# A Nanobody on a Helical Face of a Lactococcal Regulator: A Study in Substitutions

The target is the negative regulator of proteolysis from Lactococcus; the sequence used here may be only one domain of it. The binder is a nanobody, a single antibody domain that recognizes its target mainly through three loops, CDR1 to CDR3.

Target sequence: MIKVYYRNSCNSSKQALAWFEKYNIDVEKLKINKITKTELIKTLSLSDKGLKEIVKRSNKANSKAMKQITSLKEMSFNDGITTLLEHPSLLQTPIILEGDKFLVGYNADEIRQFLPPEYRRKALR

Starting nanobody sequence: QVQLQESGGGLVQPGGSLRLSCAASGLRVSIAIMGWFRQAPGKEREFVAMIRGSDGSTDYADSVKGRFTISRDNGKNTVYLQMDSLKPEDTAVYYCAAGFQGFSSDTTPSGYASWGQGTQVTVSS

The two are predicted to dock like this:
């Protein structure tokens, strides 16, 4: 089952959810504040960029949030993960997970990894 | 789920050598931060060595520099600790640990998300 961790105020979240609806792909929609330690660790384990990929970028965060994100980089893993769970507003949305597949943010090409196999076979011609 | 399994421990005479292995699943050693720690009876867990997935750079505790070498085999998803010129002071349980890029404190236990069960190394005349 595809899980989509989202934020109502996030255009990328809206784009991802609309894309899944367009292709009639059922997903479990979860507000970002519902993300667990387990799901954060799973996302990190799949990311070659690590923390940088899962936090808001400078163009998506106000100056207060950017100060908090900068301080995360100075924290140990244990303290950093605790901070993210307490302040999920620091996370980049959407966070999309299915088994070993993941996507953080919206990308029209990368989101196609979540297409069912029958669509992928047709697309390959 | 990340799982780490150490092997290769044993009894060895001073001056001898051992090679520890850490087989990983649920993450790629080629992108994670991988570390070795050790704990002697009645003492705190201490840093031994680490290797960064991003560029293969390594760090060692001063007490093991020149004697121990951390390495990895990305194809087998395994990290190694080659221990040469062993001393009685190296007697400990050795633990493999895995962390993720972007946090600090790569030389403390709090910087690592996942741990193996440990393998005993005993250096005795």

Residues are counted sequentially along each chain, not by an antibody numbering scheme. All structures and binding effects described here are computed, not measured, and may be mistaken.

The starting design sits on two stretches of the target, residues 41 to 51 and 72 to 81, which are mostly helical with short loops. CDR3 does most of the work. The nanobody's Phe100 lies against the target's Ile41, Leu44, Ser45 and Phe77, while its Phe103 covers Leu44, Leu51, Ser76, Phe77 and Gly80. Between and beyond them, Gln101, Ser104 and Ser110 form backbone hydrogen bonds with the target's Leu51, Met75 and Phe77, and Ala113 rests on Phe77. From CDR1, Ile31 reaches Leu46 and Asp48. This is the first parent sequence, the reference for each variant until another replaces it.

## 1. p.Gly102Gln

Here is the takeaway for p.Gly102Gln: binding is predicted to deteriorate badly. Gly102 lies in CDR3 between Gln101 and Phe103, where it only grazes the target's Leu51 and Lys73. With glutamine there, the model finds no dependable placement for the residue, so its new contacts cannot be read. A likely reason is size: glycine has no side chain, and glutamine brings a long one into a closely packed stretch. The parent sequence is unchanged.

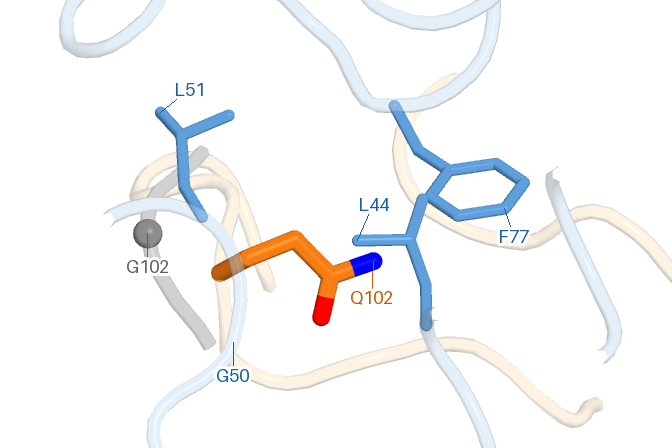
Close-up of p.Gly102Gln near the target's Leu44, Gly50, Leu51 and Phe77, with the old side chain in gray, the new one in orange and the target's residues in blue. Throughout, dashed lines are the polar contacts of just the one model drawn; the text counts only contacts that most of the models share.

## 2. p.Phe103Gly + p.Ser104Ala + p.Ala113Leu

The p.Phe103Gly + p.Ser104Ala + p.Ala113Leu variant of this nanobody is computed to be a far weaker binder than the parent sequence. In the parent, Phe103 covers five target residues, the Ser104 side chain hydrogen-bonds to the backbone of Glu74 and Met75, and Ala113 touches Phe77. None of the three replacements is placed with confidence. Removing the large aromatic ring of Phe103 probably costs hydrophobic contact, but the mutations come together and their shares cannot be separated. The parent sequence stays.

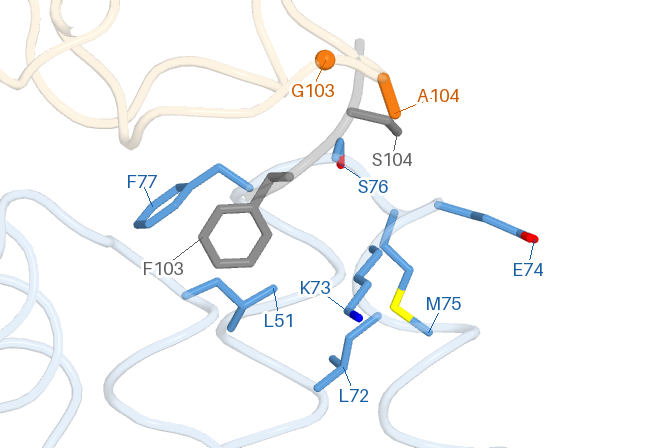
Close-up of p.Phe103Gly and p.Ser104Ala, laid onto the earlier design's pose, with the target's Leu51, Leu72, Lys73, Glu74, Met75, Ser76 and Phe77.

## 3. p.Ser104Pro

Relative to the parent sequence, p.Ser104Pro probably binds better, according to the prediction. This is surprising from the contacts alone. Ser104 gives up its hydrogen bonds to the target's Glu74 and Met75, and Pro104 instead lies against Lys73 and Met75. Nearby, Phe103 loses touch with Ser76 and Gly80. Proline is more rigid than serine, which might steady the loop, but the listed contacts do not account for the gain. The variant becomes the new parent sequence.

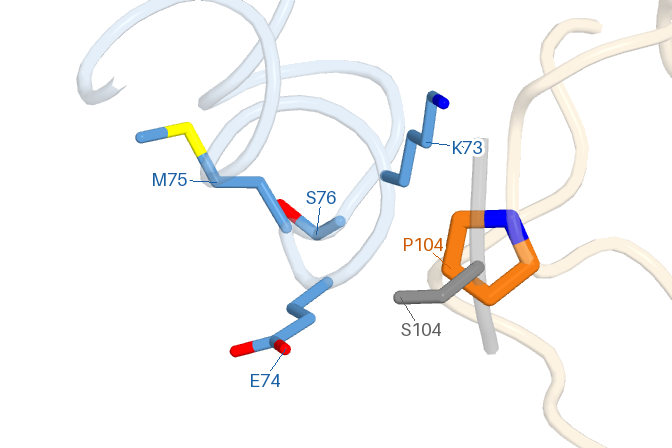
Close-up of p.Ser104Pro beside the target's Lys73, Glu74, Met75 and Ser76.

## 4. p.Leu27His + p.Phe103Glu

Put simply, p.Leu27His + p.Phe103Glu is predicted to make this nanobody stick to the target far less tightly. Leu27, in CDR1, has only a glancing contact with the target's Ser45. Phe103 is more deeply involved, lying against Leu44, Leu51 and Phe77. Neither new residue is placed reliably. Glutamate would set a negative charge among these hydrophobic side chains, a plausible source of trouble, though the histidine may contribute too. The parent sequence, with Pro104, is kept.

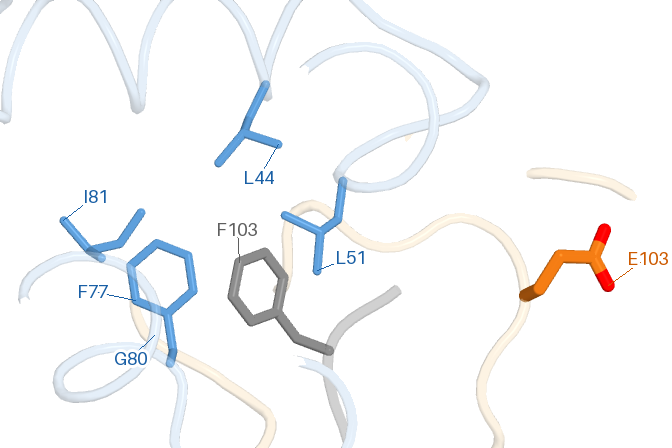
Close-up of p.Phe103Glu, laid onto the earlier design's pose, with the target's Leu44, Leu51, Phe77, Gly80 and Ile81.

## 5. p.Ile31Thr

Honestly, the p.Ile31Thr mutant looks like a step backward in the prediction, though not a drastic one. Ile31 sits in CDR1 and touches both Leu46 and Asp48 of the target. Thr31 keeps the contact with Asp48 and loses the one with Leu46. Threonine is smaller and more polar than isoleucine, so it is probably a poorer partner for a leucine. The parent sequence retains Ile31.

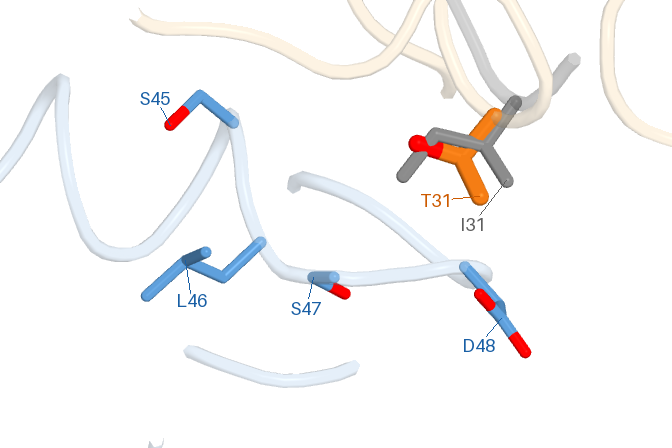
Close-up of p.Ile31Thr facing the target's Ser45, Leu46, Ser47 and Asp48.

## 6. p.Gln101Phe + p.Gly102Tyr + p.Gly111Ile

Due to p.Gln101Phe + p.Gly102Tyr + p.Gly111Ile, the interaction is, by prediction, severely undermined. In the parent, Gln101 shares a backbone hydrogen bond with the target's Leu51, while Gly102 and Gly111 make only light contact, the latter with Phe77. The model places none of the new residues dependably. Two glycines give way to bulky side chains, and crowding within CDR3 is a reasonable suspicion, but no single mutation can be blamed. The parent sequence stands.

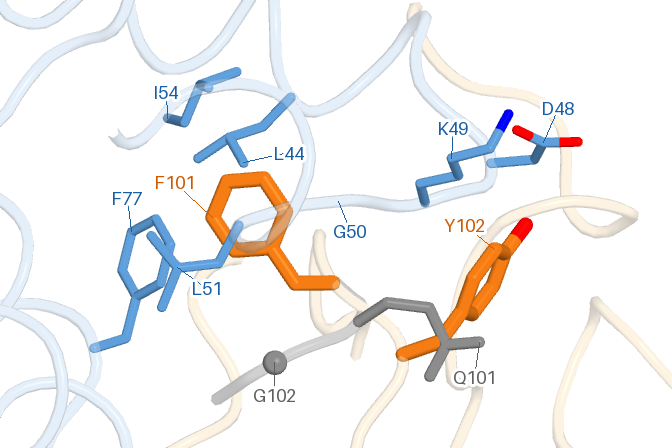
Close-up of p.Gln101Phe and p.Gly102Tyr, laid onto the earlier design's pose, with the target's Leu44, Asp48, Lys49, Gly50, Leu51, Ile54 and Phe77.

## 7. p.Pro104Gln + p.Ser110Ala + p.Ala113Asn

Here is the takeaway for p.Pro104Gln + p.Ser110Ala + p.Ala113Asn: binding is expected to deteriorate sharply. Yet Gln104 appears well connected, with backbone hydrogen bonds to the target's Lys73 and Met75 and contact with Glu74 and Met75. Asn113 still touches Phe77, and Phe103 regains Gly80. The visible deficit is at position 110, where Ala110 loses the backbone hydrogen bond with Phe77 and most of the contact with Ser76. That loss may matter, but the three mutations are not tested apart. The parent sequence remains.

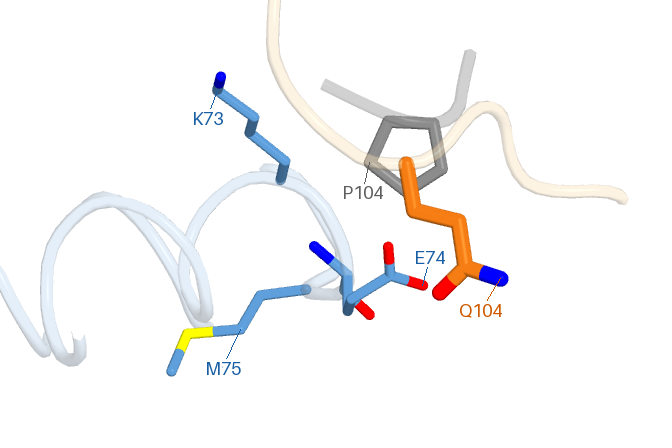
Close-up of p.Pro104Gln beside the target's Lys73, Glu74 and Met75.

## 8. p.Ile31Thr + p.Arg52Asn + p.Pro104Ser

The p.Ile31Thr + p.Arg52Asn + p.Pro104Ser variant of this nanobody is predicted to be a stronger binder than the parent sequence. Thr31 again keeps Asp48 and loses Leu46. Position 52, in CDR2, has no steady target contact before or after. Ser104, back as in the starting design, touches Glu74 and shares a backbone hydrogen bond with Met75. Elsewhere in CDR1, the Gly26 backbone hydrogen-bonds to the target's Ser45, Leu27 meets Ser45, and Arg28 forms a salt bridge with Asp48; Phe103 loses Leu44. The new pairing of opposite charges may help, but the gain belongs to the combination. It becomes the parent sequence.

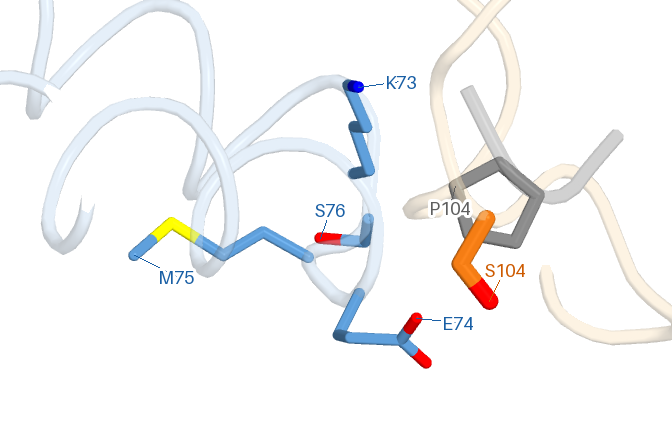
Close-up of p.Pro104Ser beside the target's Lys73, Glu74, Met75 and Ser76.

## 9. p.Gly26His + p.Phe100Tyr + p.Gly111Ala

Relative to the parent sequence, p.Gly26His + p.Phe100Tyr + p.Gly111Ala probably binds much worse, by the model's estimate. His26 keeps the backbone hydrogen bond to the target's Ser45, and Ala111 still only skims Phe77. Tyr100 holds Leu44, Ser45 and Phe77 but loses Ile41, and Leu27 loses Ser45, while Phe103 regains Leu44. Tyrosine's hydroxyl adds polarity to a largely hydrophobic contact, which may be unfavorable. These modest changes do not fully explain so large a drop, and the parent sequence is retained.

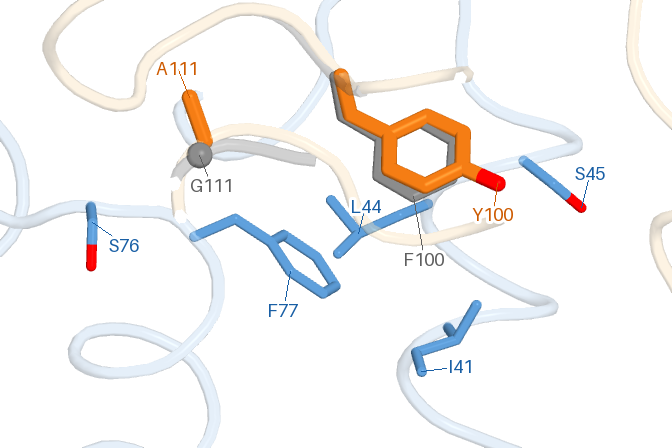
Close-up of p.Phe100Tyr and p.Gly111Ala with the target's Ile41, Leu44, Ser45, Ser76 and Phe77.

## 10. p.Gly26Tyr + p.Arg28Tyr + p.Gly102Arg

Put simply, p.Gly26Tyr + p.Arg28Tyr + p.Gly102Arg is predicted to make this nanobody stick to the target far less tightly. In the parent, the Gly26 backbone hydrogen-bonds to Ser45, and the Arg28 side chain both hydrogen-bonds to the backbone of Leu46 and forms the salt bridge with Asp48. Gly102 brushes Leu51 and Lys73. No new residue has a trustworthy placement. Tyrosine cannot replace arginine's positive charge opposite Asp48, one probable cost among three changes. The parent sequence is unchanged.

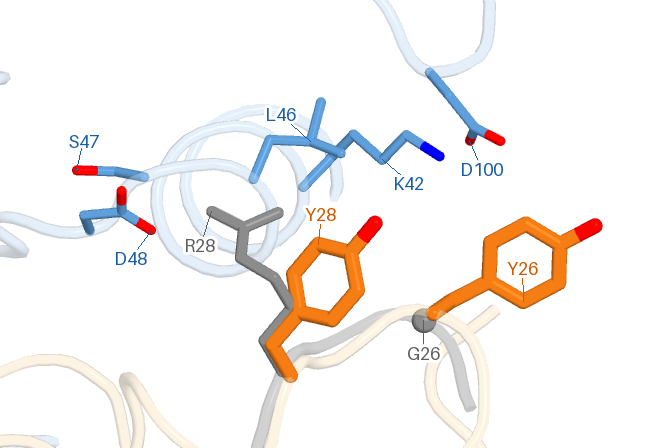
Close-up of p.Gly26Tyr and p.Arg28Tyr, laid onto the earlier design's pose, with the target's Lys42, Leu46, Ser47, Asp48 and Asp100.

## 11. p.Arg28Asn + p.Ser104Asn + p.Ser110Tyr

Honestly, the p.Arg28Asn + p.Ser104Asn + p.Ser110Tyr mutant looks like a large step backward in the prediction. Besides Arg28 and Ser104, it alters Ser110, which in the parent touches the target's Asn78 and shares backbone hydrogen bonds with Phe77 and Asn78. The model is unsure where any of the three replacements goes. Asparagine is polar but uncharged, so the salt bridge with Asp48 is presumably lost; what the other two mutations add is unknown. The parent sequence is kept.

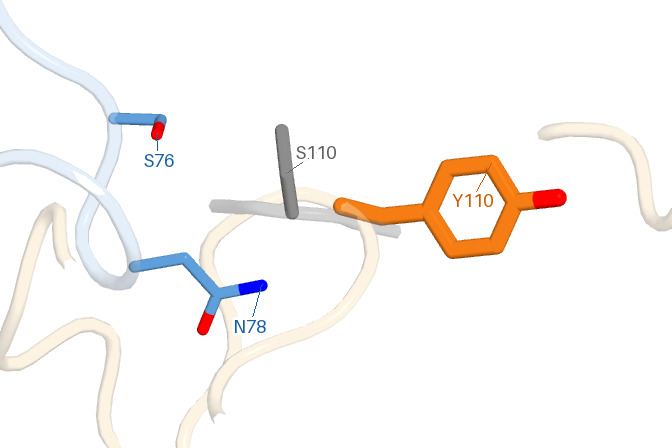
Close-up of p.Ser110Tyr, laid onto the earlier design's pose, with the target's Ser76 and Asn78.

## 12. p.Gln101Ile

Due to p.Gln101Ile, the interaction is, by prediction, gravely undermined. The direct contact hardly shows why: Ile101 keeps the backbone hydrogen bond with the target's Leu51. The differences lie elsewhere. Gly26 and Leu27 let go of Ser45, and Phe103 exchanges Ser76 for Leu44, while Ser110 gains Ser76. Replacing a polar side chain with a hydrophobic one may be unfavorable here, but the contacts leave the size of the loss largely unexplained. Gln101 stays in the parent sequence.

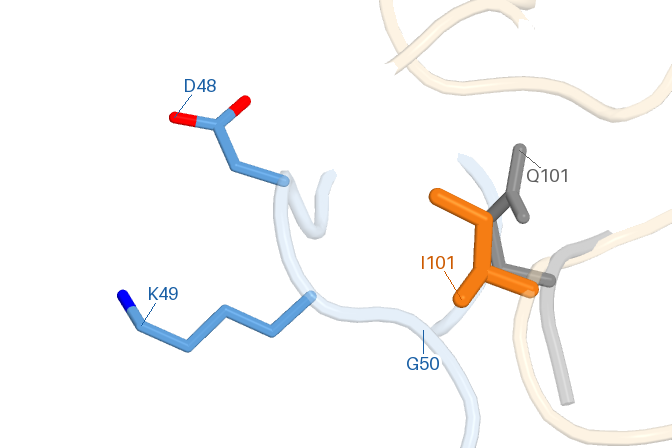
Close-up of p.Gln101Ile near the target's Asp48, Lys49 and Gly50.

## 13. p.Ser104Arg

Here is the takeaway for p.Ser104Arg: binding is predicted to hold about steady. Arg104 makes more contacts than Ser104. It has backbone hydrogen bonds with the target's Lys73 and Met75, a side-chain hydrogen bond to the backbone of Glu74, and contact with Glu74 and Met75. Leu27, however, loses Ser45. Arginine's positive charge should suit Glu74 but not neighboring Lys73, which might explain why the extra contacts bring no net gain. The parent sequence keeps Ser104.

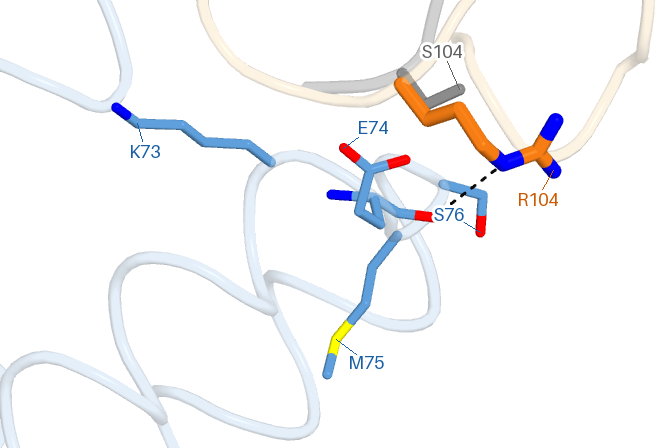
Close-up of p.Ser104Arg beside the target's Lys73, Glu74, Met75 and Ser76.

## 14. p.Arg28Tyr + p.Phe100Val

The p.Arg28Tyr + p.Phe100Val variant of this nanobody is computed to be a much weaker binder than the parent sequence. Tyr28 has no steady target contact, so both the salt bridge with Asp48 and the hydrogen bond to Leu46 vanish. Val100 keeps Leu44 and Phe77 but loses Ile41 and Ser45. Gly26 and Leu27 also release Ser45, whereas Phe103 gains Leu44 and Ser104 gains a backbone hydrogen bond with Lys73. Lost charge and a smaller hydrophobic side chain are both plausible causes, inseparable here. The parent sequence remains.

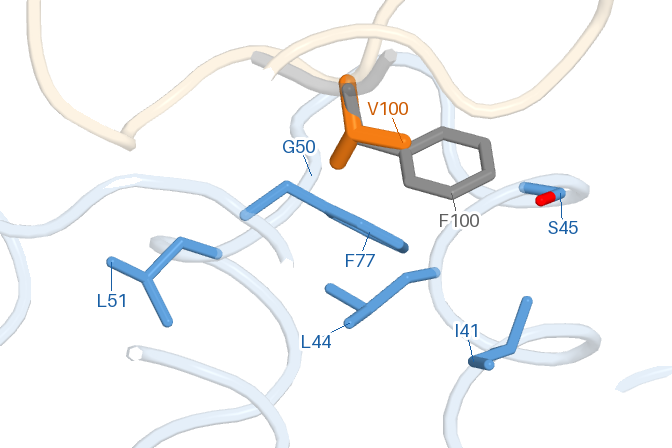
Close-up of p.Phe100Val with the target's Ile41, Leu44, Ser45, Gly50, Leu51 and Phe77.

## 15. p.Arg28Tyr

Relative to the parent sequence, p.Arg28Tyr probably binds far worse, according to the prediction. This variant isolates a mutation seen twice in combination. Arg28 gives up its salt bridge with the target's Asp48 and its side-chain hydrogen bond to the Leu46 backbone, and Tyr28 finds no steady contact in return. The missing positive charge is the likeliest reason. By itself, then, this change is enough for a large predicted loss. Arg28 is retained.

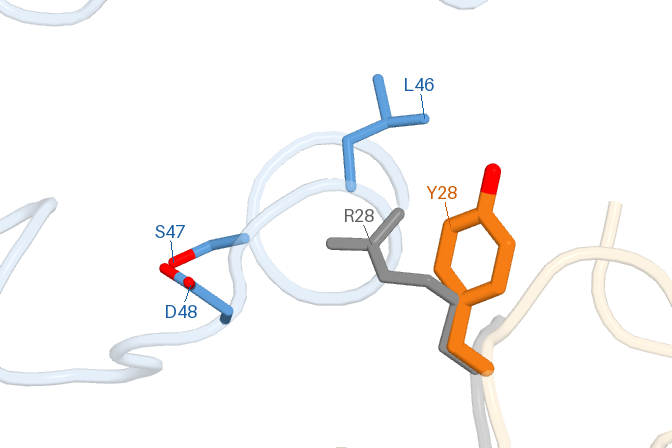
Close-up of p.Arg28Tyr facing the target's Leu46, Ser47 and Asp48.

## 16. p.Ser104Tyr + p.Gly111Trp

Put simply, p.Ser104Tyr + p.Gly111Trp is predicted to make this nanobody stick to the target much less tightly. Tyr104 still touches Glu74, but its backbone hydrogen bond is now with Lys73 rather than Met75. Trp111, for all its size, merely grazes Met75, Ser76 and Phe77. Meanwhile Leu27 loses Ser45, Phe100 loses Ile41 and Phe103 loses Ser76. Two bulky aromatic residues may disturb the neighboring contacts, though which one matters more is unclear. The parent sequence stands.

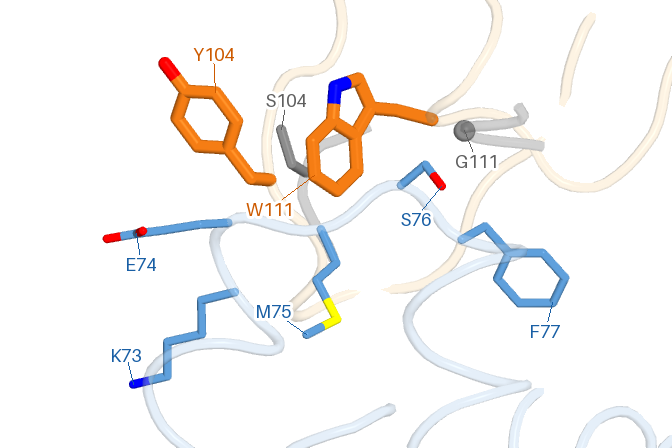
Close-up of p.Ser104Tyr and p.Gly111Trp with the target's Lys73, Glu74, Met75, Ser76 and Phe77.

## 17. p.Ser104Leu + p.Gly111Leu

Honestly, the p.Ser104Leu + p.Gly111Leu mutant looks like a major step backward in the prediction. In the parent, Ser104 touches the target's Glu74 and pairs with Met75 through the backbone, while Gly111 lightly meets Ser76 and Phe77. Neither leucine is placed with confidence. A hydrophobic side chain is a poor match for charged Glu74, which may be part of the problem, but the effect of Leu111 cannot be set apart. The parent sequence is kept.

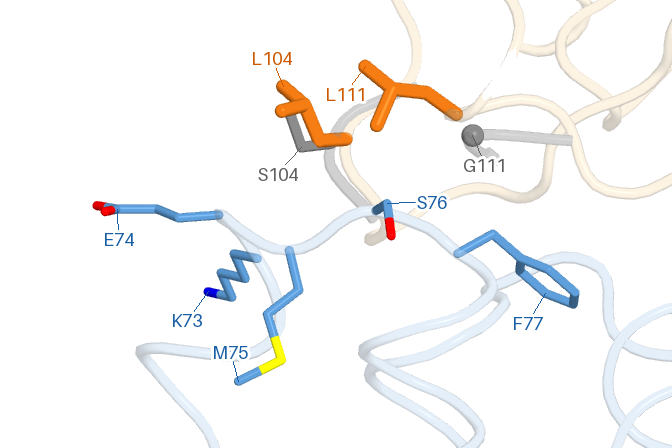
Close-up of p.Ser104Leu and p.Gly111Leu with the target's Lys73, Glu74, Met75, Ser76 and Phe77.

## 18. p.Ser105Gly + p.Thr107Asn

Due to p.Ser105Gly + p.Thr107Asn, the interaction is, by prediction, reinforced. Both positions lie in CDR3, and neither has a steady target contact before or after. The one recorded gain is next door, where the Ser104 side chain now hydrogen-bonds to the backbone of the target's Lys73. Glycine is more flexible than serine and may let the loop settle differently, but the pair is not tested apart. The variant becomes the parent sequence.

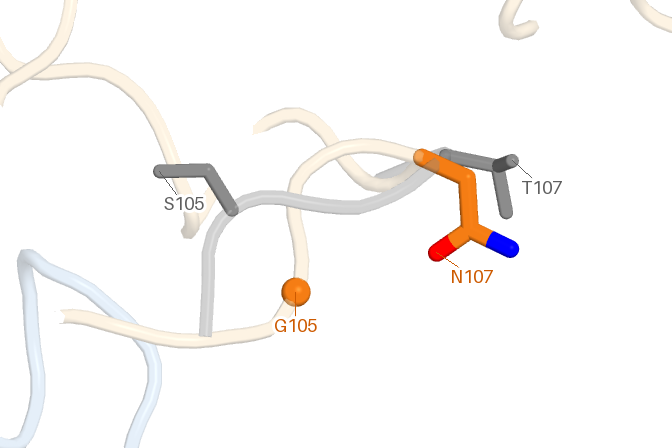
Close-up of p.Ser105Gly and p.Thr107Asn, where no target residue is close enough to be drawn.

## The final complex

The last parent sequence is the best design overall. It differs from the starting nanobody by p.Ile31Thr + p.Arg52Asn + p.Ser105Gly + p.Thr107Asn, and it is predicted to bind far better, with a confidently modelled interface.

Final nanobody sequence: QVQLQESGGGLVQPGGSLRLSCAASGLRVSTAIMGWFRQAPGKEREFVAMINGSDGSTDYADSVKGRFTISRDNGKNTVYLQMDSLKPEDTAVYYCAAGFQGFSGDNTPSGYASWGQGTQVTVSS

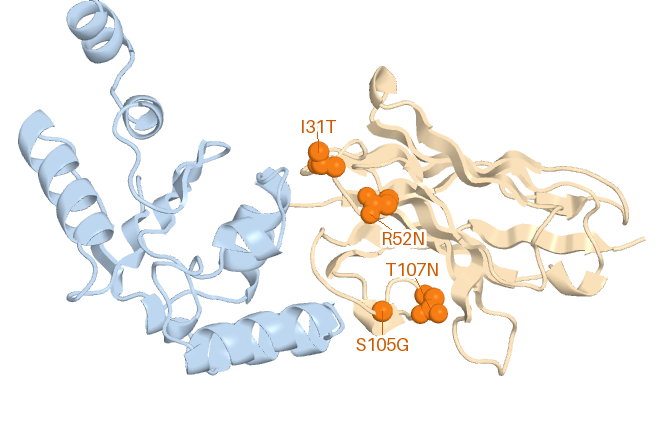
The whole final complex, with the target in pale blue, the nanobody in pale orange and the side chains that differ from the start as orange spheres.

## What this target wants from a binder

The predictions favor a positive charge opposite the target's Asp48. Arg28 fills this role, and its loss to tyrosine alone is costly. They also favor large hydrophobic aromatic residues at 100 and 103, set against Leu44, Leu51 and Phe77; every replacement there does badly, though always in company with other mutations.

At 101, glutamine is preferred. Isoleucine alone does much worse even with the backbone hydrogen bond intact. At 102, glycine is preferred: glutamine alone is harmful, and tyrosine and arginine fare no better in combinations. Glycine at 111, serine at 110 and alanine at 113 also look worth keeping, with less certainty, since their replacements are never tested alone.

Position 104, near Lys73, Glu74 and Met75, is more tolerant. Serine and arginine come out about equal, and proline improves on serine in the starting design, while asparagine, glutamine, tyrosine and leucine appear only in combinations that fail. Position 31 depends on its surroundings or its partners: threonine alone is worse than isoleucine, yet it belongs to a combination that improves.

What the predictions advise against is bulk at the CDR3 glycines, charge in place of Phe103, and the loss of Arg28. They also suggest that residues without direct contact, such as 105 and 107, can matter, for reasons the contacts only partly reveal.